# Fitting a minibinder to odorant-binding protein 28a

How can a binder cover oily side chains while satisfying the charges beside them? That is the problem posed by a helical site on general odorant-binding protein 28a of *Drosophila melanogaster*, where leucine, methionine and valine lie among acidic residues. Every structure and binding effect described here is computed, not measured.

Target: FDEKEALAKLMESAESCMPEVGATDADLQEMVKKQPASTYAGKCLRACVMKNIGILDANGKLDTEAGHEKAKQYTGNDPAKLKIALEIGDTCAAITVPDDHCEAAEAYGTCFRGEAKKHGLL

Starting minibinder: MSLAEELEELLARLERAGDPETDSFRNRLYTWRDAYIDEEDRDSESTQAVLRTMIRLARRFLERKARQ

Backbone model:
């Protein structure tokens, strides 16, 4: 896997998504700093990015197989970080989320941040 | 020229344009730089990947602007 390709996709997706959902530079900063979204447009930014990088399907649901691939891409060559990321992905894929794609993305984000904190990653 | 020097040159070009759309884009590049570029780890694959992506985005932005 290639951590640099994953970062490139993330950055490019954010640039294309911002005008589509009406997100602001402040919404981008919240996402980049791993903070809760304070606006609906910020939630939609995260949903758009997650769909573009392939971890959220068309129904706004977390795709477990794609989540595993992203975990490999974002953890580099650190097998301990990879194991934790896979556990977080599996845990958060099982939660119940709202039907609204934007609210679902934020619910997954809250789960990811909470699980990462439990493992000492935040 | 290093990737960091190439990015600084592109940032200077963006600053010289001075219009609101370009200033907003430049501010977003700073957001990515502040988040993912570690001065102590400038030569890492991760930092180099961020630099390459930022350079690509900046060049694409300038090309679109030139067509206007």
């Amino acid at each position: 896997f290639d951590e640099k390709e994953a970062l490139a996709k993330l950055m490019e997706s954010a640039e294309s998504c911002m005008p589509e959902v009406g997100a602001t530079d402040a919404d981008l900063q919240e996402m980049v700093k791993k903070q809760p979204a304070s606006t609906y447009a910020g939630k939609c930014l995260r949903a758009c990015v997650m769909k573009n990088i392939g971890i959220l399907d068309a129904n706004g649901k977390l795709d477990t197989e794609a989540g595993h691939e992203k975990a490999k891409q974002y953890t580099g060559n650190d097998p301990a970080k990879l194991k934790i990321a896979l556990e977080i992905g599996d845990t958060c894929a099982a939660i119940t989320v709202p039907d609204d794609h934007c609210e679902a993305a934020e619910a997954y984000g809250t789960c990811f941040r909470g699980e990462a904190k439990k493992h000492g990653l935040l | 020229m290093s990737l960091a020097e190439e990015l600084e040159e592109l940032l200077a070009r963006l600053e010289r344009a001075g219009d609101p759309e370009t200033d907003s884009f430049r501010n977003r590049l700073y957001t990515w730089r502040d988040a993912y570029i570690d001065e102590e780890d400038r030569d890492s694959e991760s930092t180099q990947a961020v630099l390459r992506t930022m350079i690509r985005l900046a060049r694409r932005f300038l090309e679109r602007k030139a067509r206007q």

Each variant is compared with its parent, the best design so far.

## W to M at position 32, R to V at position 56

In binder helix 2, W32 touches target L10, M11, A14, L28 and V32; in helix 3, R56 pairs with target E12. Can smaller side chains substitute?

Prediction: Predicted binding is sharply reduced, and no reliable pose emerges. Losing the ring, the charge or both may be responsible.

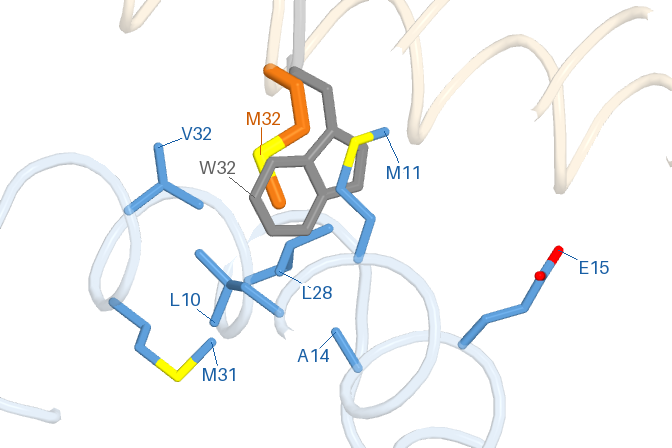
W (gray) to M (orange) at position 32, with target residues including M11 and L28 in blue. Only one of the repeated predictions is pictured each time, with dashes for its possible hydrogen bonds; the text counts only contacts that most of the models share.

## R to E at position 52

R52, in binder helix 3, makes no lasting target contact. Does reversing its charge matter?

Prediction: Predicted binding is essentially unchanged. Glutamate also stays clear of the target, which probably explains the tolerance.

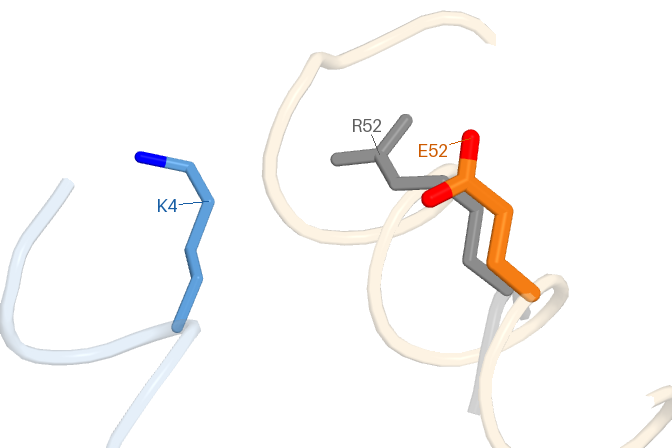
R to E at position 52, with target K4.

## S to Y at position 24, R to N at position 60

Binder S24 hydrogen-bonds to target D25, while binder R60 grazes target E12. What follows from replacing both?

Prediction: The predicted effect is strongly negative, leaving the binder's placement uncertain. Tyrosine may be too bulky here, but neither replacement is tested alone.

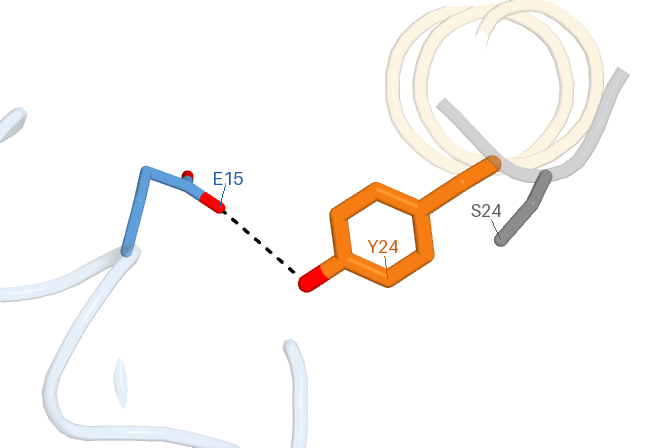
S to Y at position 24, with target E15 and the parent overlaid on the new pose.

## F to R at position 25

Binder F25 rests against target E15. Would a positive charge suit this acidic neighbor?

Prediction: The replacement is predicted to destabilize the complex. Arginine finds no steady partner, and binder V50 loses target M11. Proximity alone apparently does not secure a salt bridge.

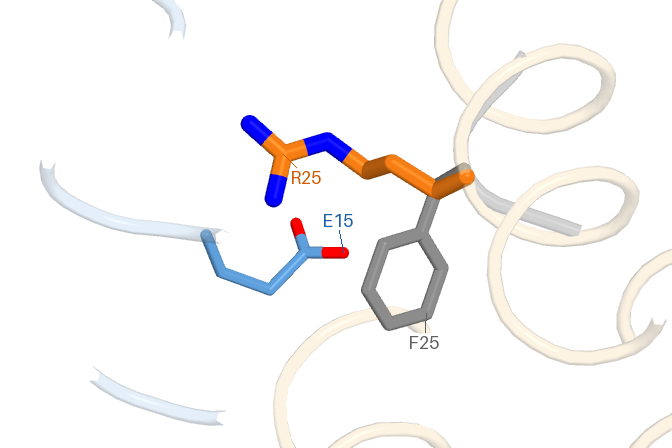
F to R at position 25, with target E15.

## A to W at position 35

A35, in binder helix 2, only brushes target V32. What does a large ring do here?

Prediction: Predicted binding is reduced. Tryptophan reaches target Q29, V32 and K33, but binder T31 loses its packing, which may outweigh the added contacts and new hydrogen bonds nearby.

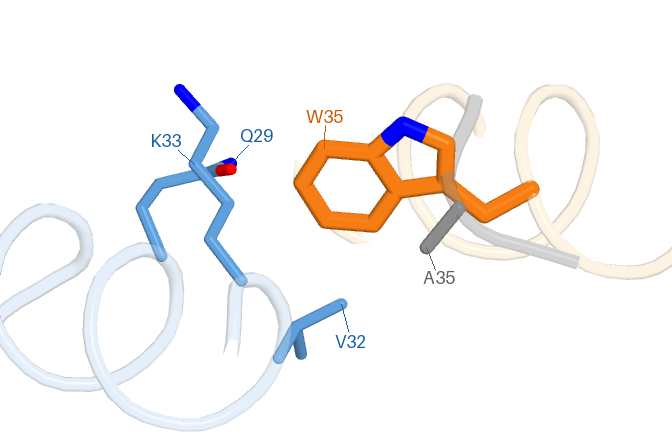
A to W at position 35, with target Q29, V32 and K33.

## W to R at position 32, R to K at position 56

Binder W32 covers the nonpolar patch around target M11, and binder R56 pairs with target E12. Can arginine and lysine fill these roles?

Prediction: Modelled binding falls steeply, with no dependable pose. Lysine preserves its position's charge, so arginine on the oily patch is the likelier cause.

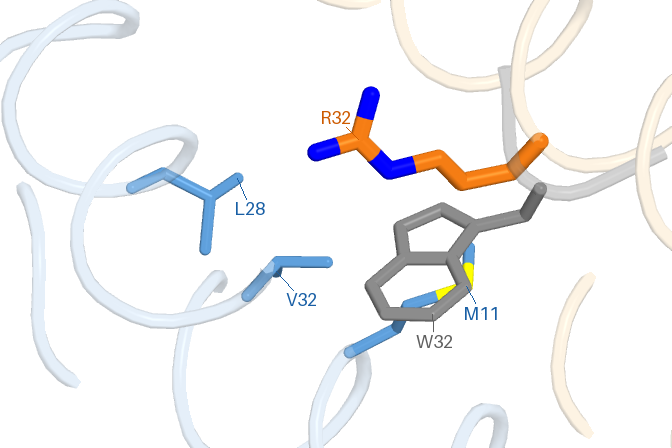
W to R at position 32, with target M11, L28 and V32 and the parent overlaid on the new pose.

## T to S at position 31, W to M at position 32

Binder T31 touches target Q29 and V32, beside the patch under binder W32. Can both shrink?

Prediction: The pair is predicted to destabilize the complex greatly, and the pose is doubtful. Both variants with methionine here fare poorly, suggesting that a flexible chain cannot replace the ring, though neither isolates it.

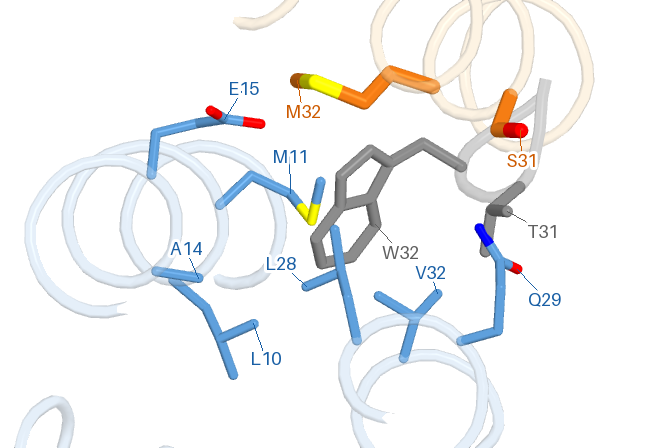
T to S at position 31 and W to M at position 32, with target M11, Q29 and V32.

## W to F at position 32

Binder W32 spans the patch from target L10 to V32. Is a smaller aromatic enough?

Prediction: Predicted binding is about the same. Phenylalanine keeps target M11, L28 and V32, while binder Y36 picks up target L10 and M11, perhaps compensating. The parent keeps tryptophan.

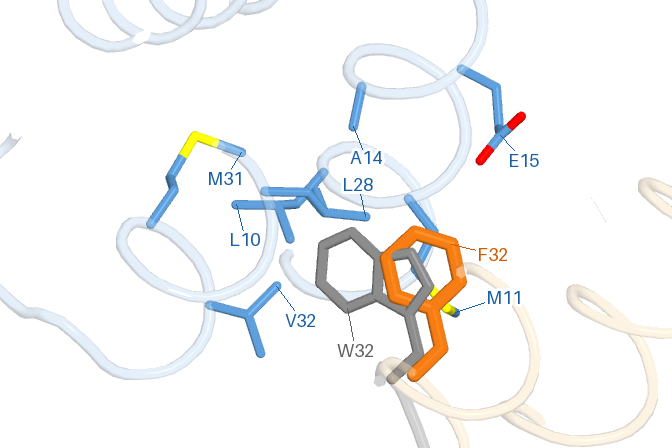
W to F at position 32, with target M11, L28 and V32.

## R to A at position 56

Binder R56 forms a salt bridge with target E12. What happens without it?

Prediction: The predicted effect is slightly negative. Alanine makes no steady contact, so the bridge seems useful but not essential.

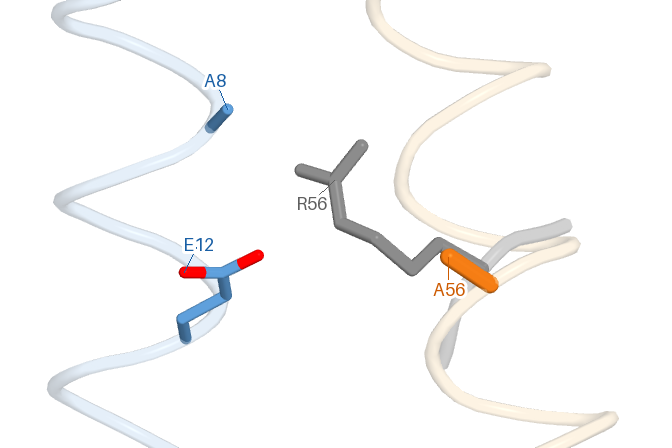
R to A at position 56, with target A8 and E12.

## R to G at position 52, T to L at position 53

Binder R52 has no regular partner, while binder T53 meets target A8 and M11. How do glycine and leucine compare?

Prediction: Predicted binding slips slightly. Leucine adds target L7, but binder V50 and M54 lose target M11. Either leucine's bulk or glycine's tendency to loosen helices could contribute.

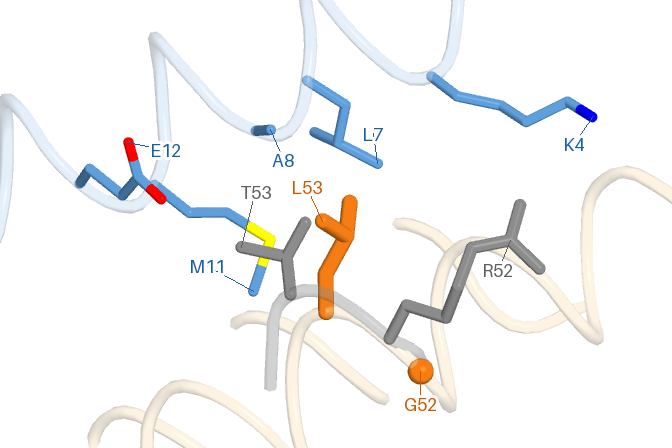
R to G at position 52 and T to L at position 53, with target L7, A8 and M11.

## F to M at position 25

The ring of binder F25 lies against target E15. What if it becomes a flexible, uncharged chain?

Prediction: Predicted binding is improved, and this variant becomes the parent. Methionine only skims target E15, which gains packing from binder R28 and a hydrogen bond from binder W32. Removing the ring may give these partners better access.

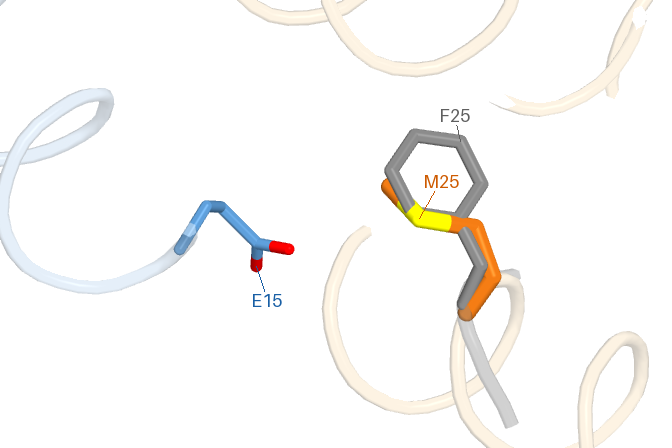
F to M at position 25, with target E15.

## R to W at position 28

Binder R28 forms salt bridges with target E15 and D25 and lies along target M18 and L28. Can tryptophan take over?

Prediction: The predicted effect is strongly negative. The binder adopts another pose, with tryptophan against target V32 and K33. Arginine's bridges probably help hold the helix in register.

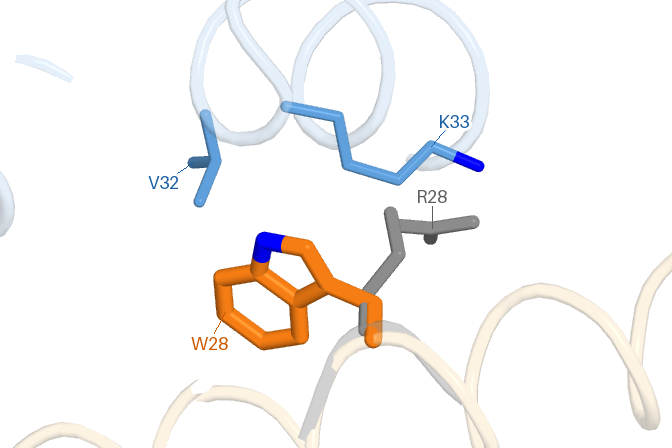
R to W at position 28, with target V32 and K33 and the parent overlaid on the new pose.

## L to F at position 57

L57, in binder helix 3, contacts target E15. Is there room for a ring?

Prediction: Predicted binding is greatly reduced, with no trustworthy pose. Phenylalanine may crowd this parent's interface, though no contacts are available to confirm that.

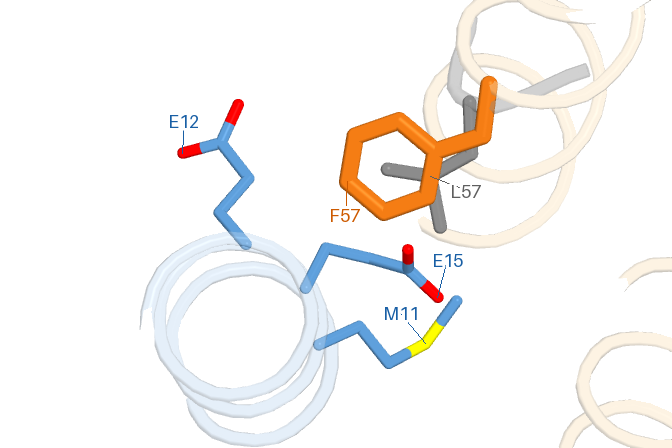
L to F at position 57, with target M11, E12 and E15.

## W to Y at position 32, Y to F at position 36

Binder W32 covers the oily patch and hydrogen-bonds to target E15; binder Y36 touches target L7 and M11. How does a different aromatic pair fare?

Prediction: The pair is predicted to stabilize the complex and is carried forward. Tyrosine keeps the hydrogen bond and contacts target M11, E15 and L28, while phenylalanine covers target L7, L10, M11 and V32. The rings may share the surface better, but neither earns credit alone.

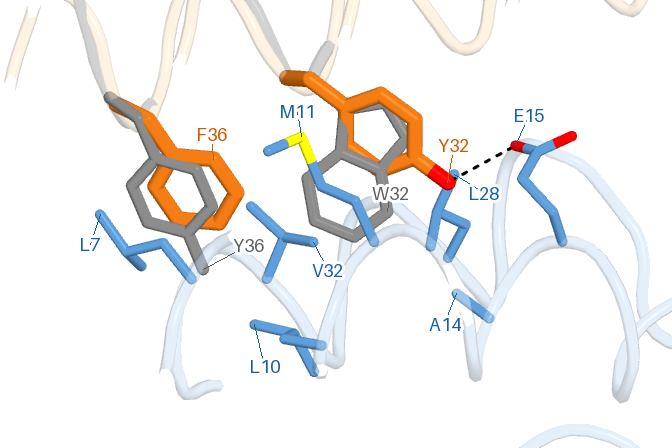
W to Y at position 32 and Y to F at position 36, with target L7, M11, E15 and V32.

## L to F at position 57, on the new parent

Binder L57 still touches target E15. What does phenylalanine do alongside binder Y32 and F36?

Prediction: Predicted binding is roughly unchanged, and leucine stays. The ring meets target M11, E12 and E15, while binder R60 loses a salt bridge to target E12. The new aromatic pair may leave room that the earlier parent lacks.

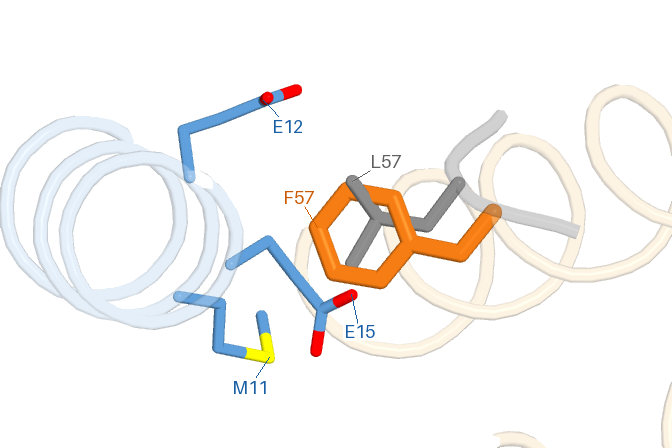
L to F at position 57, with target M11, E12 and E15.

## Y to H at position 30

Y30, in binder helix 2, has no persistent target contact. Can replacing it make a difference?

Prediction: The predicted effect is slightly positive, and histidine joins the parent. It makes no steady contact either, so the interface does not explain the gain.

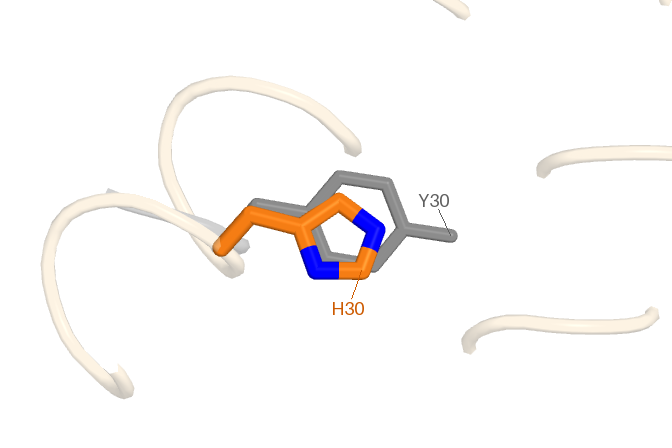
Y to H at position 30, with no target residue close enough to draw.

## E to P at position 45, T to N at position 47

In binder helix 3, E45 forms a salt bridge with target K4, and T47 lacks a steady partner. What do proline and asparagine bring?

Prediction: The predicted effect is neutral, and neither is kept. The bridge disappears, but target K4 gains hydrogen bonds with binder N47 and F36 and a bridge to binder D38, plausibly an even trade.

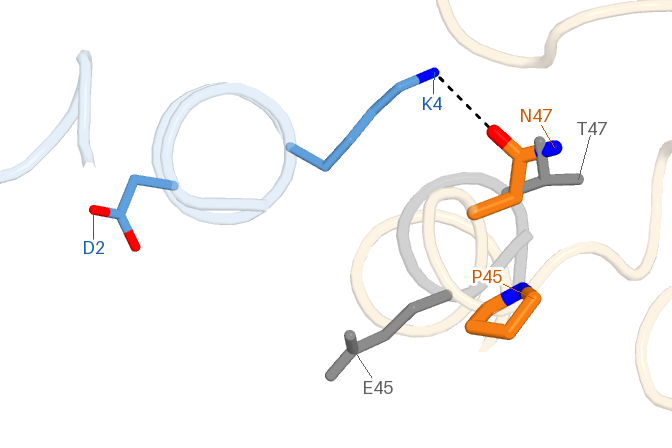
E to P at position 45 and T to N at position 47, with target D2 and K4.

## L to V at position 11, T to I at position 31

L11, in binder helix 1, is off the interface; binder T31 touches target L28, Q29 and V32. Do these branched replacements shift the balance?

Prediction: Modelled binding holds level, so the parent stands. Valine remains out of contact, and isoleucine meets target D25, L28 and Q29, apparently offering comparable packing.

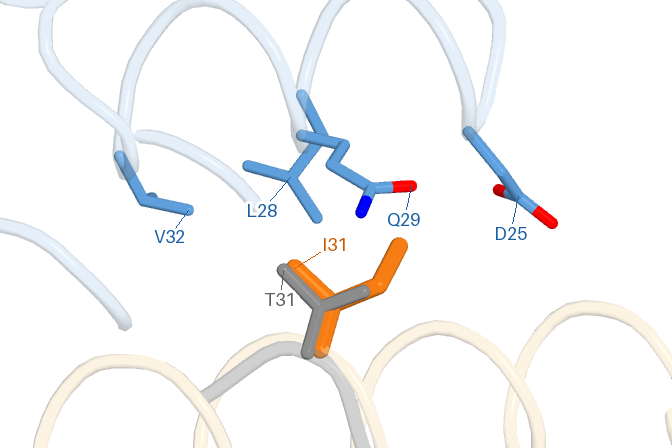
T to I at position 31, with target D25, L28, Q29 and V32.

## S to G at position 46

Binder S46 lightly touches target K4 and L7. Does its side chain count?

Prediction: Predicted binding hardly moves, and serine stays. Glycine only grazes target D2 and K4, while contacts gained and lost elsewhere may cancel.

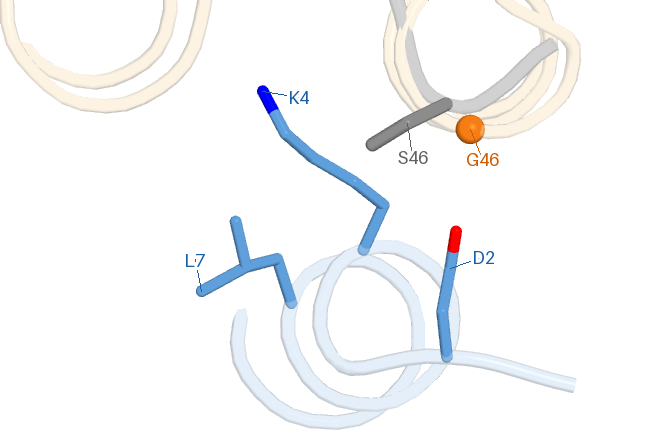
S to G at position 46, with target D2, K4 and L7.

## What this target wants

Best design overall: MSLAEELEELLARLERAGDPETDSMRNRLHTYRDAFIDEEDRDSESTQAVLRTMIRLARRFLERKARQ

With M25, H30, Y32 and F36, this binder has far better predicted binding than the start, and its modelled interface is confident.

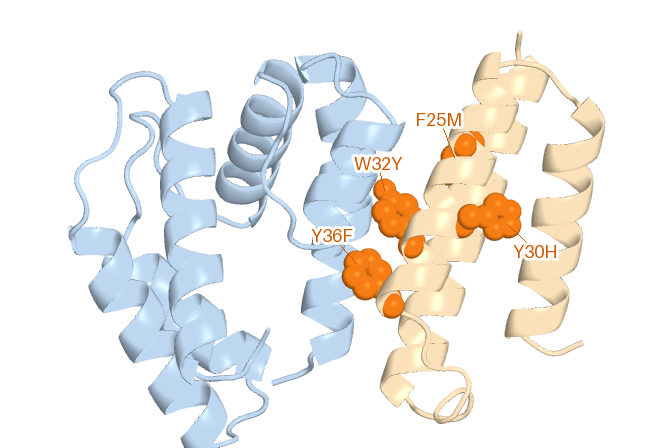
The final complex, with the target pale blue, the binder pale orange and side chains that differ from the start as orange spheres.

The predictions favor aromatic rings at binder positions 32 and 36 over the patch around target M11, with tyrosine and phenylalanine the best pair tried. Beside them, they favor binder R28 bridging target E15 and D25, with a flexible, uncharged methionine at position 25. Binder S24 adds a hydrogen bond, T31, T53 and L57 supply packing, and E45, R56 and R60 complement the charges of target K4 and E12.

They argue against tryptophan at binder position 28 or 35, arginine at 25 and, on the evidence of paired replacements, nonaromatic residues at 32. Extra bulk at 57 is tolerated in one parent but costly in another, and brings no predicted gain in either.